Designing a minibinder against spectinomycin 9-O-adenylyltransferase

This site on the bacterial enzyme spectinomycin 9-O-adenylyltransferase posed a mixed chemical problem. Nonpolar side chains on its helices lay beside charged groups and an exposed strand, so a binder had to cover greasy surface while giving polar atoms partners in place of water. All structures and binding outcomes described here were computed, and none came from an experiment.

Target sequence: MAIVLAQARKNSISLFGPDSSSILVSVPLTDIRRAIKDSLPELIEGIKGDERNVILTLARMWQTVTTGEITSKDVAAEWAIPLLPKEHVTLLDIARKGYRGECDDKWEGLYSKVKALVKYMKNSIETSLN

Starting binder sequence: SVLLKLFAVFLKHVDPAETIPADNKTRLEFKIVNDPELGILYYLLVYGKNKNGKEVLVAAIRLNHATGEIEIFRIDEEGNVTVEKV

In silico complex, binder last:
């Protein structure tokens, strides 16, 4: 059945047809943790040309496996910054500010520093998954 | 599995703060729909809280079983929906 009718009625697109039948299932944290574990390699593999997005997604993954909360890229980056070694703070903060439109984040020439940050966050996520 | 695939798309492509000034708390629901025209559809529904603390649907990620197509539906504060193919 249900579309959230108050929100959906304002627009021209129905998410579900009138004759649809459906099953609704809450998503347990254990499935979320498994999804994070399984998607981590492909996310990291795709980082070239997508550095801001991958770095911020890693922050979201890290916060979720650590706290159980699902948060925005902005909130997750703010959460992660105080947990990072000093040498990694600047790049995550650049990604956060770029996401907010507060800077023009450029990643050319930063590949080794990006790799180091990513390795740290990946290890932190994996440690929290165990 | 379908849920794992939709969740991966969610984490990378869907940020509730982009569509509505929602709080930092997001809730997910999984739904399987048998649509008379499109057949079996899998949804990951994304809920956030608006300024009034009310839970609202801010996005839905849909996988069409027959075609494998994944689409993201984003719902703004006014209820307007935009669609993005993944």
């Amino acid at each position: 059945m249900a579309i959230v009718l108050a929100q959906a009625r304002k627009n021209s697109i129905s998410l579900f047809g009138p004759d649809s039948s459906s099953i609704l299932v809450s998503v347990p944290l254990t499935d979320i943790r498994r999804a994070i574990k399984d998607s981590l390699p492909e996310l990291i593999e795709g980082i070239k040309g997508d550095e801001r997005n991958v770095i911020l997604t890693l922050a979201r993954m890290w916060q979720t496996v650590t706290t159980g909360e699902i948060t925005s890229k902005d909130v997750a980056a703010e959460w992660a910054i105080p947990l990072l070694p000093k040498e990694h703070v600047t790049l995550l903060d650049i990604a956060r500010k770029g996401y907010r439109g507060e800077c023009d984040d450029k990643w050319e020439g930063l590949y080794s520093k990006v790799k180091a940050l990513v390795k740290y966050m990946k290890n932190s996520i994996e440690t929290s998954l165990n | 599995s379908v849920l794992l695939k939709l969740f991966a798309v969610f984490l990378k492509h869907v940020d509730p703060a982009e569509t509505i000034p929602a709080d930092n708390k997001t809730r997910l629901e999984f739904k399987i729909v048998n649509d008379p025209e499109l057949g079996i559809l899998y949804y990951l529904l994304v809920y956030g809280k608006n300024k009034n603390g009310k839970e609202v649907l801010v996005a839905a990620i849909r996988l069409n079983h027959a075609t494998g197509e994944i689409e993201i539906f984003r719902i703004d504060e006014e209820g307007n929906v935009t669609v993005e193919k993944v």

The 86-residue binder laid its first helix against the target's helices and paired its first strand with the target's strand. Each trial made substitutions in the current lead, initially this starting design.

Trial 1 combined L45Y and E78A. Binder Leu45, in the second strand, grazed target Leu24, and loop residue Glu78 grazed target Lys10. Predicted affinity was essentially unchanged. The tyrosine met target Leu15, Phe16 and Leu24 and hydrogen-bonded to the Leu15 backbone, but contacts lost nearby may have offset this.

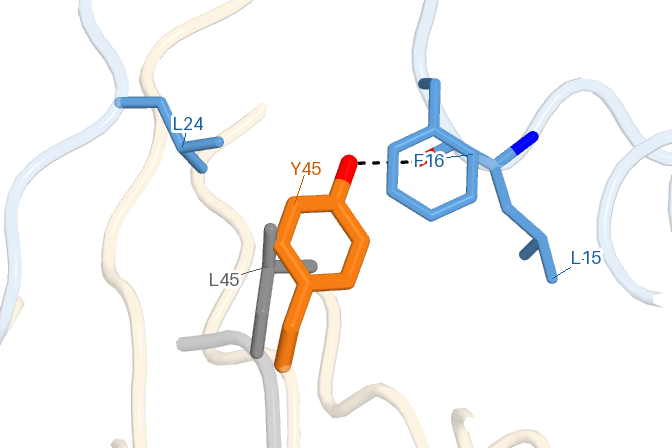
L45Y beside target Leu15, Phe16 and Leu24, with the old side chain gray, the new one orange and target residues blue. Here and below, any dashes link polar atoms that lie close in one sampled model; the text goes by what most predictions agree on, which may be fewer bonds.

Trial 2 made F7I in the first helix, where the phenylalanine lay against target Ile32, Ala35 and Ile36. Predicted affinity was far higher, and this variant became the current lead. Isoleucine contacted target Val27, Asp31, Ile32 and Ala35, while binder Leu28 gained a backbone hydrogen bond with target Val27. The compact, branched side chain probably let helix and strand settle together against this nonpolar patch.

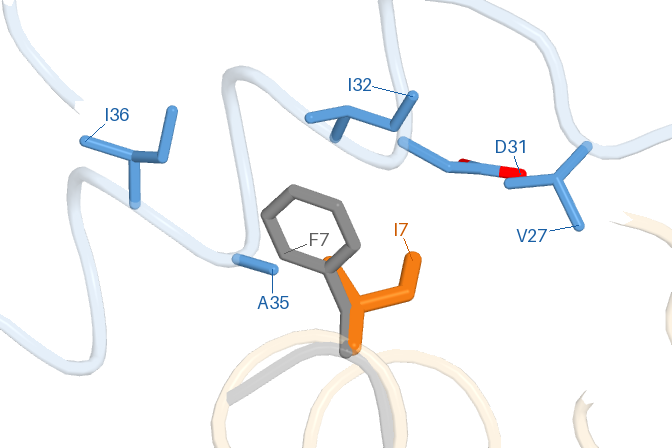
F7I among target Val27, Asp31, Ile32, Ala35 and Ile36.

Trial 3 tested L11F one helical turn along, where leucine touched target Ile36 and Met61. Predicted binding stayed about level. The ring added target Ile32, Arg60 and Thr64, but binder Ile7 lost target Val27, suggesting an even exchange.

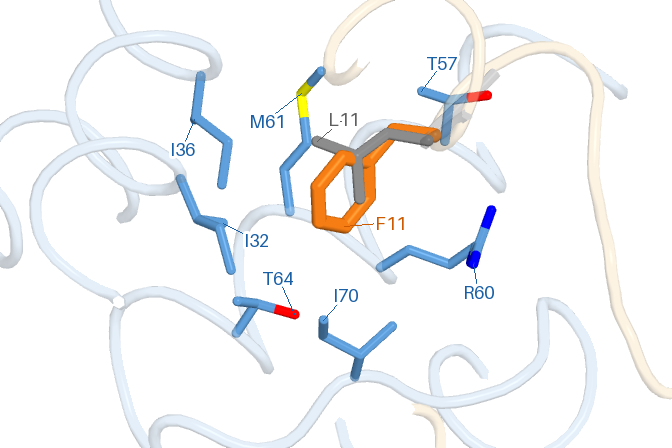
L11F near target Ile32, Ile36, Arg60, Met61 and Thr64.

Trial 4 paired D15K with L44V. The binder's loop aspartate hydrogen-bonded to target Tyr99 and the Lys73 backbone, while its second-strand leucine brushed target Val27. The pair was predicted to impair binding severely. Lysine touched Tyr99 but made neither bond, and valine had no lasting contact. Replacing a hydrogen-bond acceptor with a positively charged donor was the likelier cause, although neither substitution was tested alone.

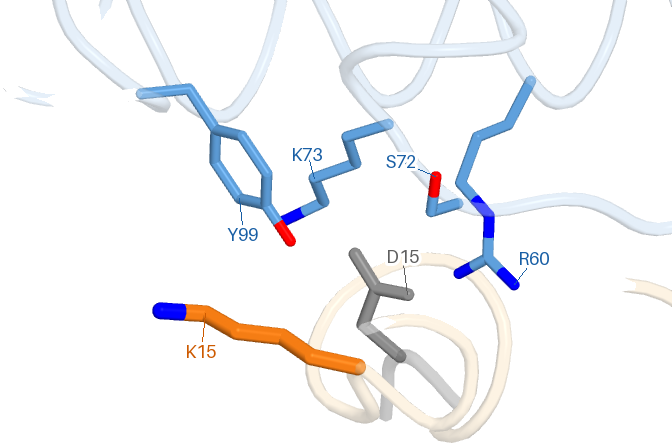
D15K with target Arg60, Ser72, Lys73 and Tyr99.

Trial 5 introduced N24K at a loop position with no consistent partner in the current lead. Predicted affinity hardly moved. Lysine formed a salt bridge with target Asp74 and a backbone bond with target Ser72, gains perhaps cancelled by repulsion from target Arg100.

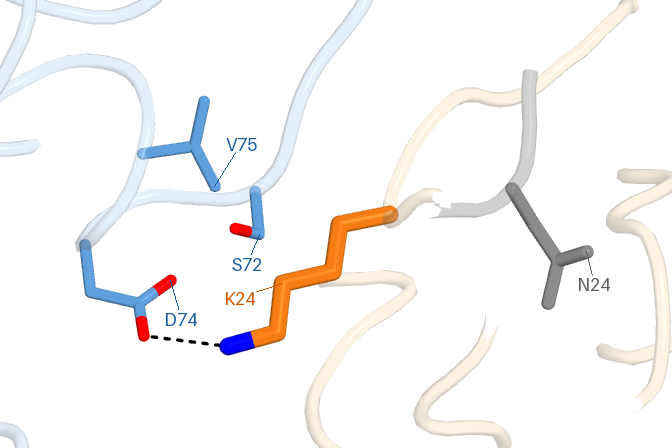
N24K beside target Ser72, Asp74 and Val75.

Trial 6 joined K31Y and V81N. Binder Lys31, in the first strand, touched target Phe16, Ser22 and Leu24, whereas fifth-strand Val81 was now unengaged. The prediction was much the same. Tyrosine met target Ala8 and Leu24, apparently an equivalent arrangement, and asparagine found no partner.

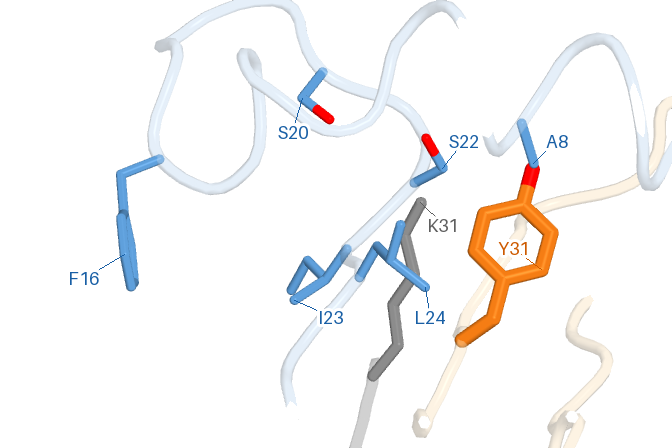
K31Y near target Ala8, Phe16, Ser22 and Leu24.

Trial 7 replaced the same lysine, with those same contacts, through K31L. Predicted affinity held steady. Leucine retained only target Leu24, suggesting that the lysine's charge and other contacts contributed little.

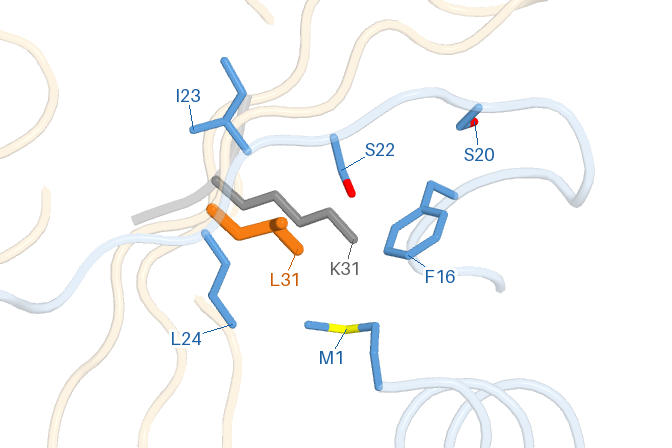
K31L with target Phe16, Ser22 and Leu24.

Trial 8 combined I7W and K31Y, changing the isoleucine on the target's Val27 patch and the lysine over target Leu24. Predicted affinity was far lower. The binder shifted, tryptophan met target Ile32, Ala35 and Ile70, and binder Leu28 lost its bond and packing with target Val27. Tyrosine touched target Phe16 and Leu24 and had been tolerated earlier, so the bulky indole was probably responsible.

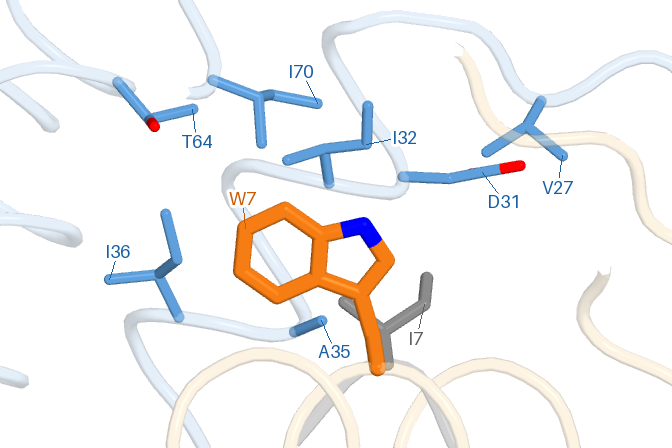
I7W among target Val27, Ile32, Ala35 and Ile70.

Trial 9 made I32W and F73I. Binder Ile32, in the first strand, touched target Ile23 and paired with its backbone, while fourth-strand Phe73 had no stable contact. Little changed in predicted binding. Tryptophan only skimmed target Ser20 and Ser21, and the new isoleucine reached target Ile13. This end of the strand pairing may have been dispensable, or its loss compensated.

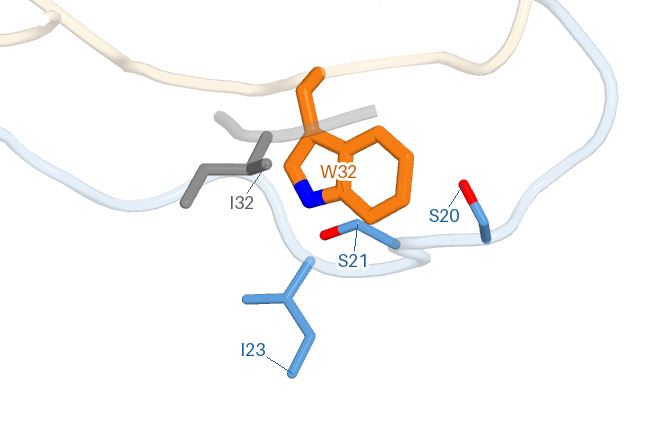
I32W beside target Ser20, Ser21 and Ile23.

Trial 10 coupled F73I with G79M in the fifth strand, both at unengaged positions. Predicted affinity remained similar. The binder shifted and methionine reached target Ile3, Val4 and Gln7, while isoleucine stayed free. The contacts did not explain why no benefit followed.

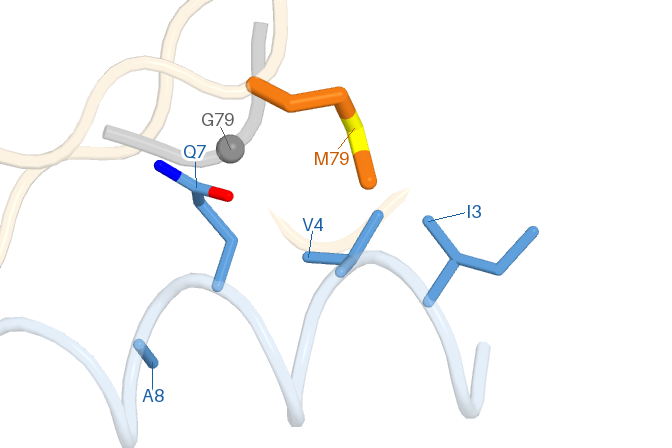
G79M near target Ile3, Val4 and Gln7.

Trial 11 brought together I7V, on the target's Val27 patch, and N80L, at a free fifth-strand position. The pair was predicted to leave binding about the same. In a shifted pose, valine kept target Ile32 and Ala35, and leucine met target Ala6 and Gln7. A smaller branched hydrocarbon seemed acceptable at binder position 7, though the leucine could have masked a cost.

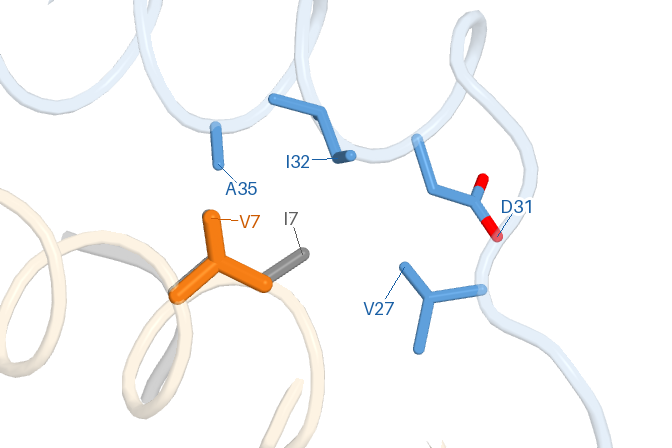
I7V with target Val27, Asp31, Ile32 and Ala35.

Trial 12 applied G79W to the glycine that lacked a regular partner. Predicted affinity showed no clear change. The large ring merely grazed target Ser12, presumably burying too little surface to matter.

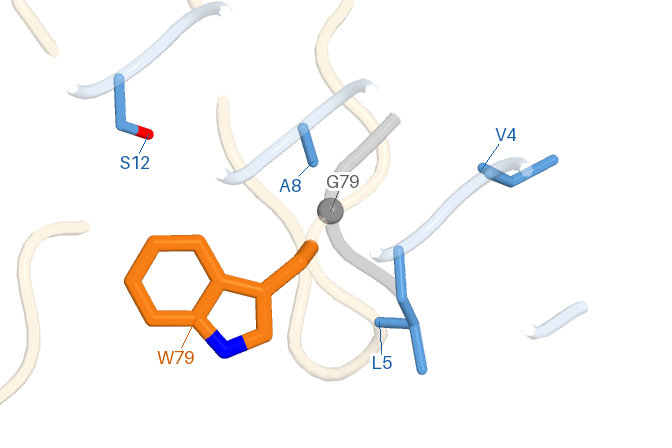
G79W near target Val4, Leu5, Ala8 and Ser12.

Trial 13 combined K31Q, at the lysine touching target Phe16, Ser22 and Leu24, with G79V at the free glycine. Predicted binding was comparable. Glutamine kept Phe16 and Leu24, and valine reached target Arg9, again suggesting permissive positions.

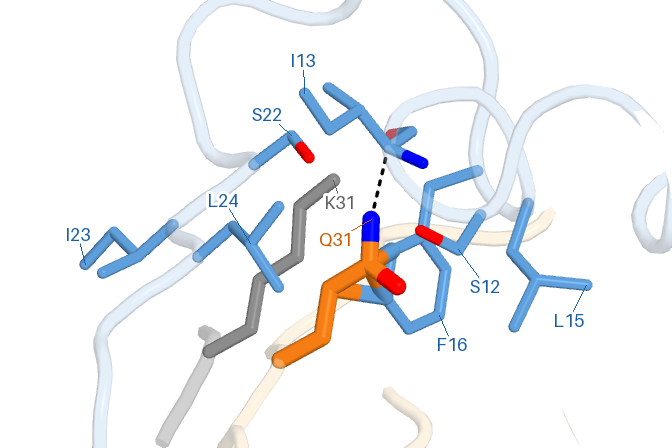
K31Q beside target Phe16, Ser22 and Leu24.

Trial 14 placed F73L and V81Y at two unengaged strand positions. Predicted affinity stayed close to that of the current lead. Both new residues touched target Leu15, possibly balanced by lost packing against target Val25 and Val27.

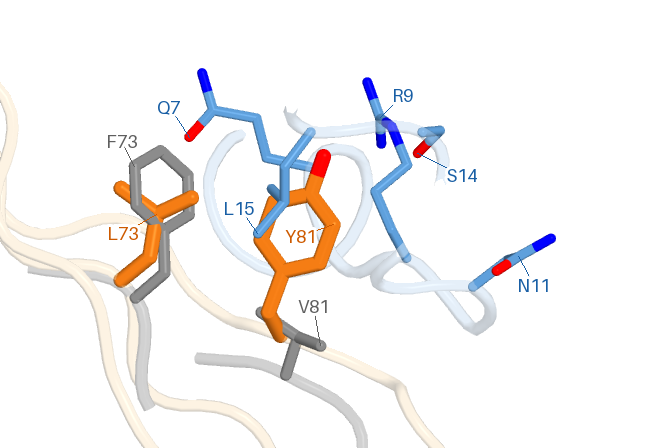
V81Y and F73L near target Asn11, Ser14 and Leu15.

Trial 15 paired I7S, on the target's Val27 patch, with T26L, at a loop threonine touching target Ile70. Predicted affinity was lower. Serine scarcely reached target Ile32 and Ala35, while leucine touched target Ile70 and Thr71 and made a backbone bond with the former. A small polar side chain probably left the patch poorly covered.

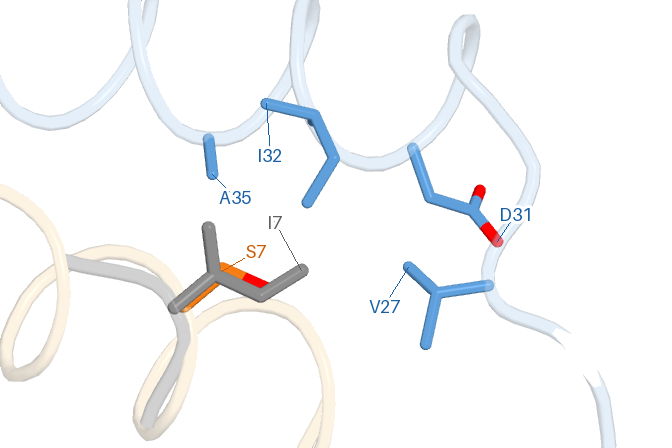
I7S among target Val27, Asp31, Ile32 and Ala35.

Trial 16 tested T26L alone, at the threonine against target Ile70. It was predicted to be roughly neutral for binding. Leucine again touched Ile70 and bonded to its backbone, which pointed to serine as the source of the preceding loss.

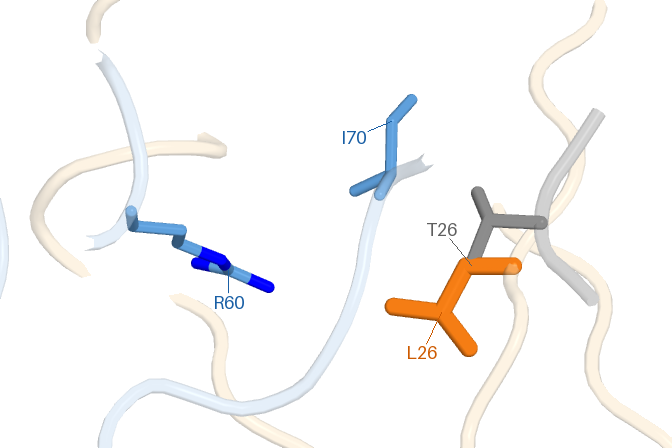
T26L with target Arg60 and Ile70.

Trial 17 made I7N and K12L in the first helix. The isoleucine covered the target's Val27 patch, and the lysine touched target Leu43 and formed a salt bridge with target Asp50. Together they were predicted to impair binding. Asparagine made only glancing contacts, leucine met target Ser39 and Leu43, and the shifted helix lost backbone bonds to target Arg60. Poorer nonpolar packing, the missing salt bridge or both could have been responsible.

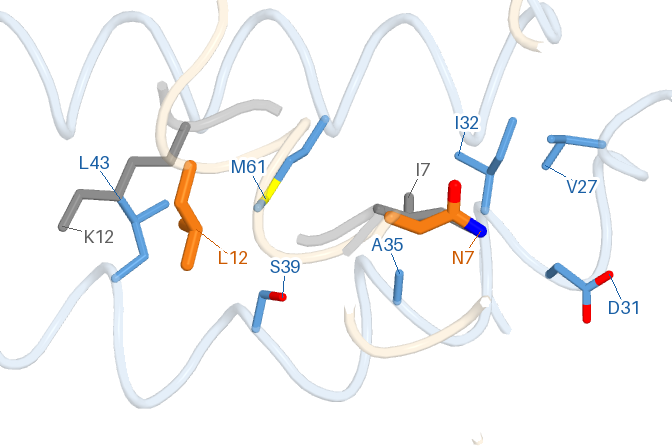
K12L and I7N near target Val27, Ile32, Ala35, Ser39 and Leu43.

Trial 18 introduced D23A and T26A in the loop before the first strand. The aspartate had no regular partner, and the threonine touched target Ile70. Predicted affinity was higher, making this the current lead. Binder Ala23 brushed target Ser72, binder Ala26 and Asn24 made backbone bonds with target Ile70 and Ser72 respectively, and binder Phe73 reached target Leu5. Smaller side chains may have seated the loop better. However, each bond had appeared before without benefit, and neither substitution could be credited alone.

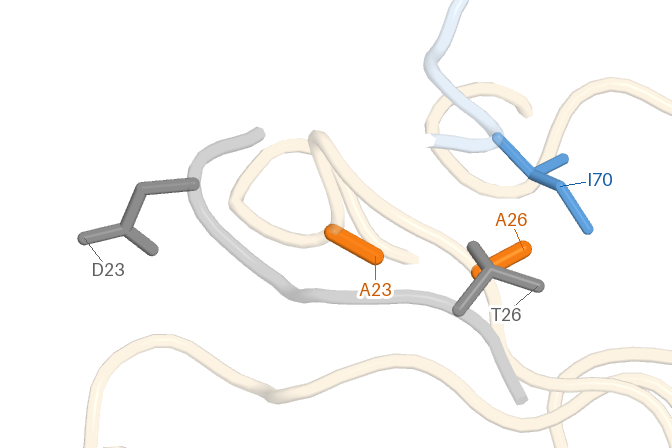
T26A and D23A with target Ile70.

Trial 19 made F73Y at the phenylalanine now touching target Leu5. Predicted affinity was about equal. Tyrosine gave up that contact, suggesting it had counted for little.

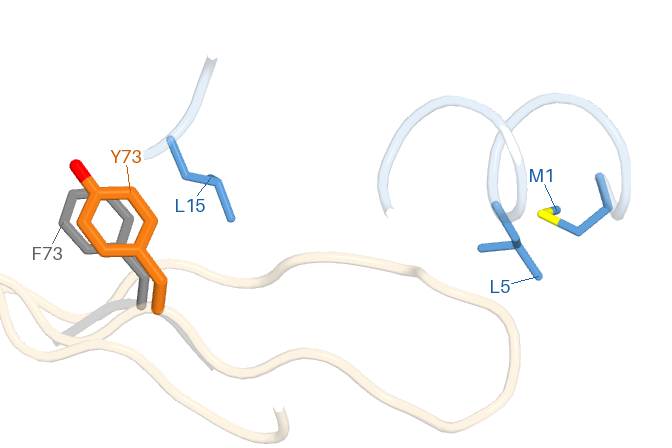
F73Y near target Met1, Leu5 and Leu15.

The best design overall carried F7I, D23A and T26A. Its interface was modelled with confidence, and its predicted affinity was far higher than that of the start.

Final binder sequence: SVLLKLIAVFLKHVDPAETIPAANKARLEFKIVNDPELGILYYLLVYGKNKNGKEVLVAAIRLNHATGEIEIFRIDEEGNVTVEKV

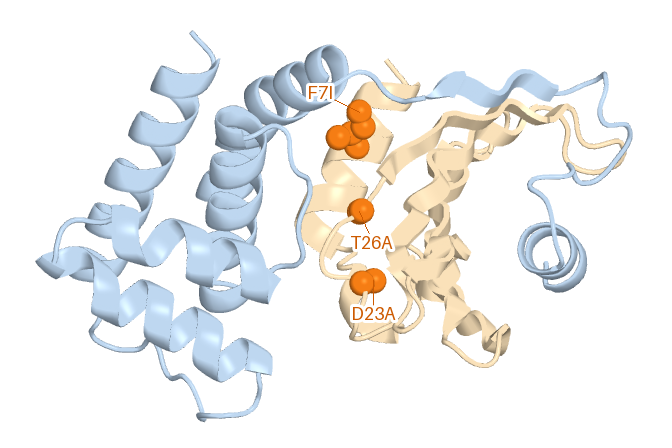
The final complex, with the target pale blue, the binder pale orange and the side chains changed by F7I, D23A and T26A as orange spheres.

Above all, the predictions favored a compact, branched hydrocarbon at binder position 7, facing target Val27, Ile32 and Ala35. Isoleucine served and valine appeared tolerable, whereas designs with aromatic or polar residues there fared worse. Binder position 11 accepted either leucine or phenylalanine. Around this nonpolar center, paired substitutions supported keeping binder Asp15 for target Lys73 and Tyr99, using alanines at binder positions 23 and 26 and, less certainly, keeping binder Lys12 for target Asp50. Backbone bonds from binder Leu28, Phe30 and Ile32 completed the modelled interface. The predictions argued against reversing the charge at binder position 15, and gave no reward for varying position 31 or adding bulk to the outer strands.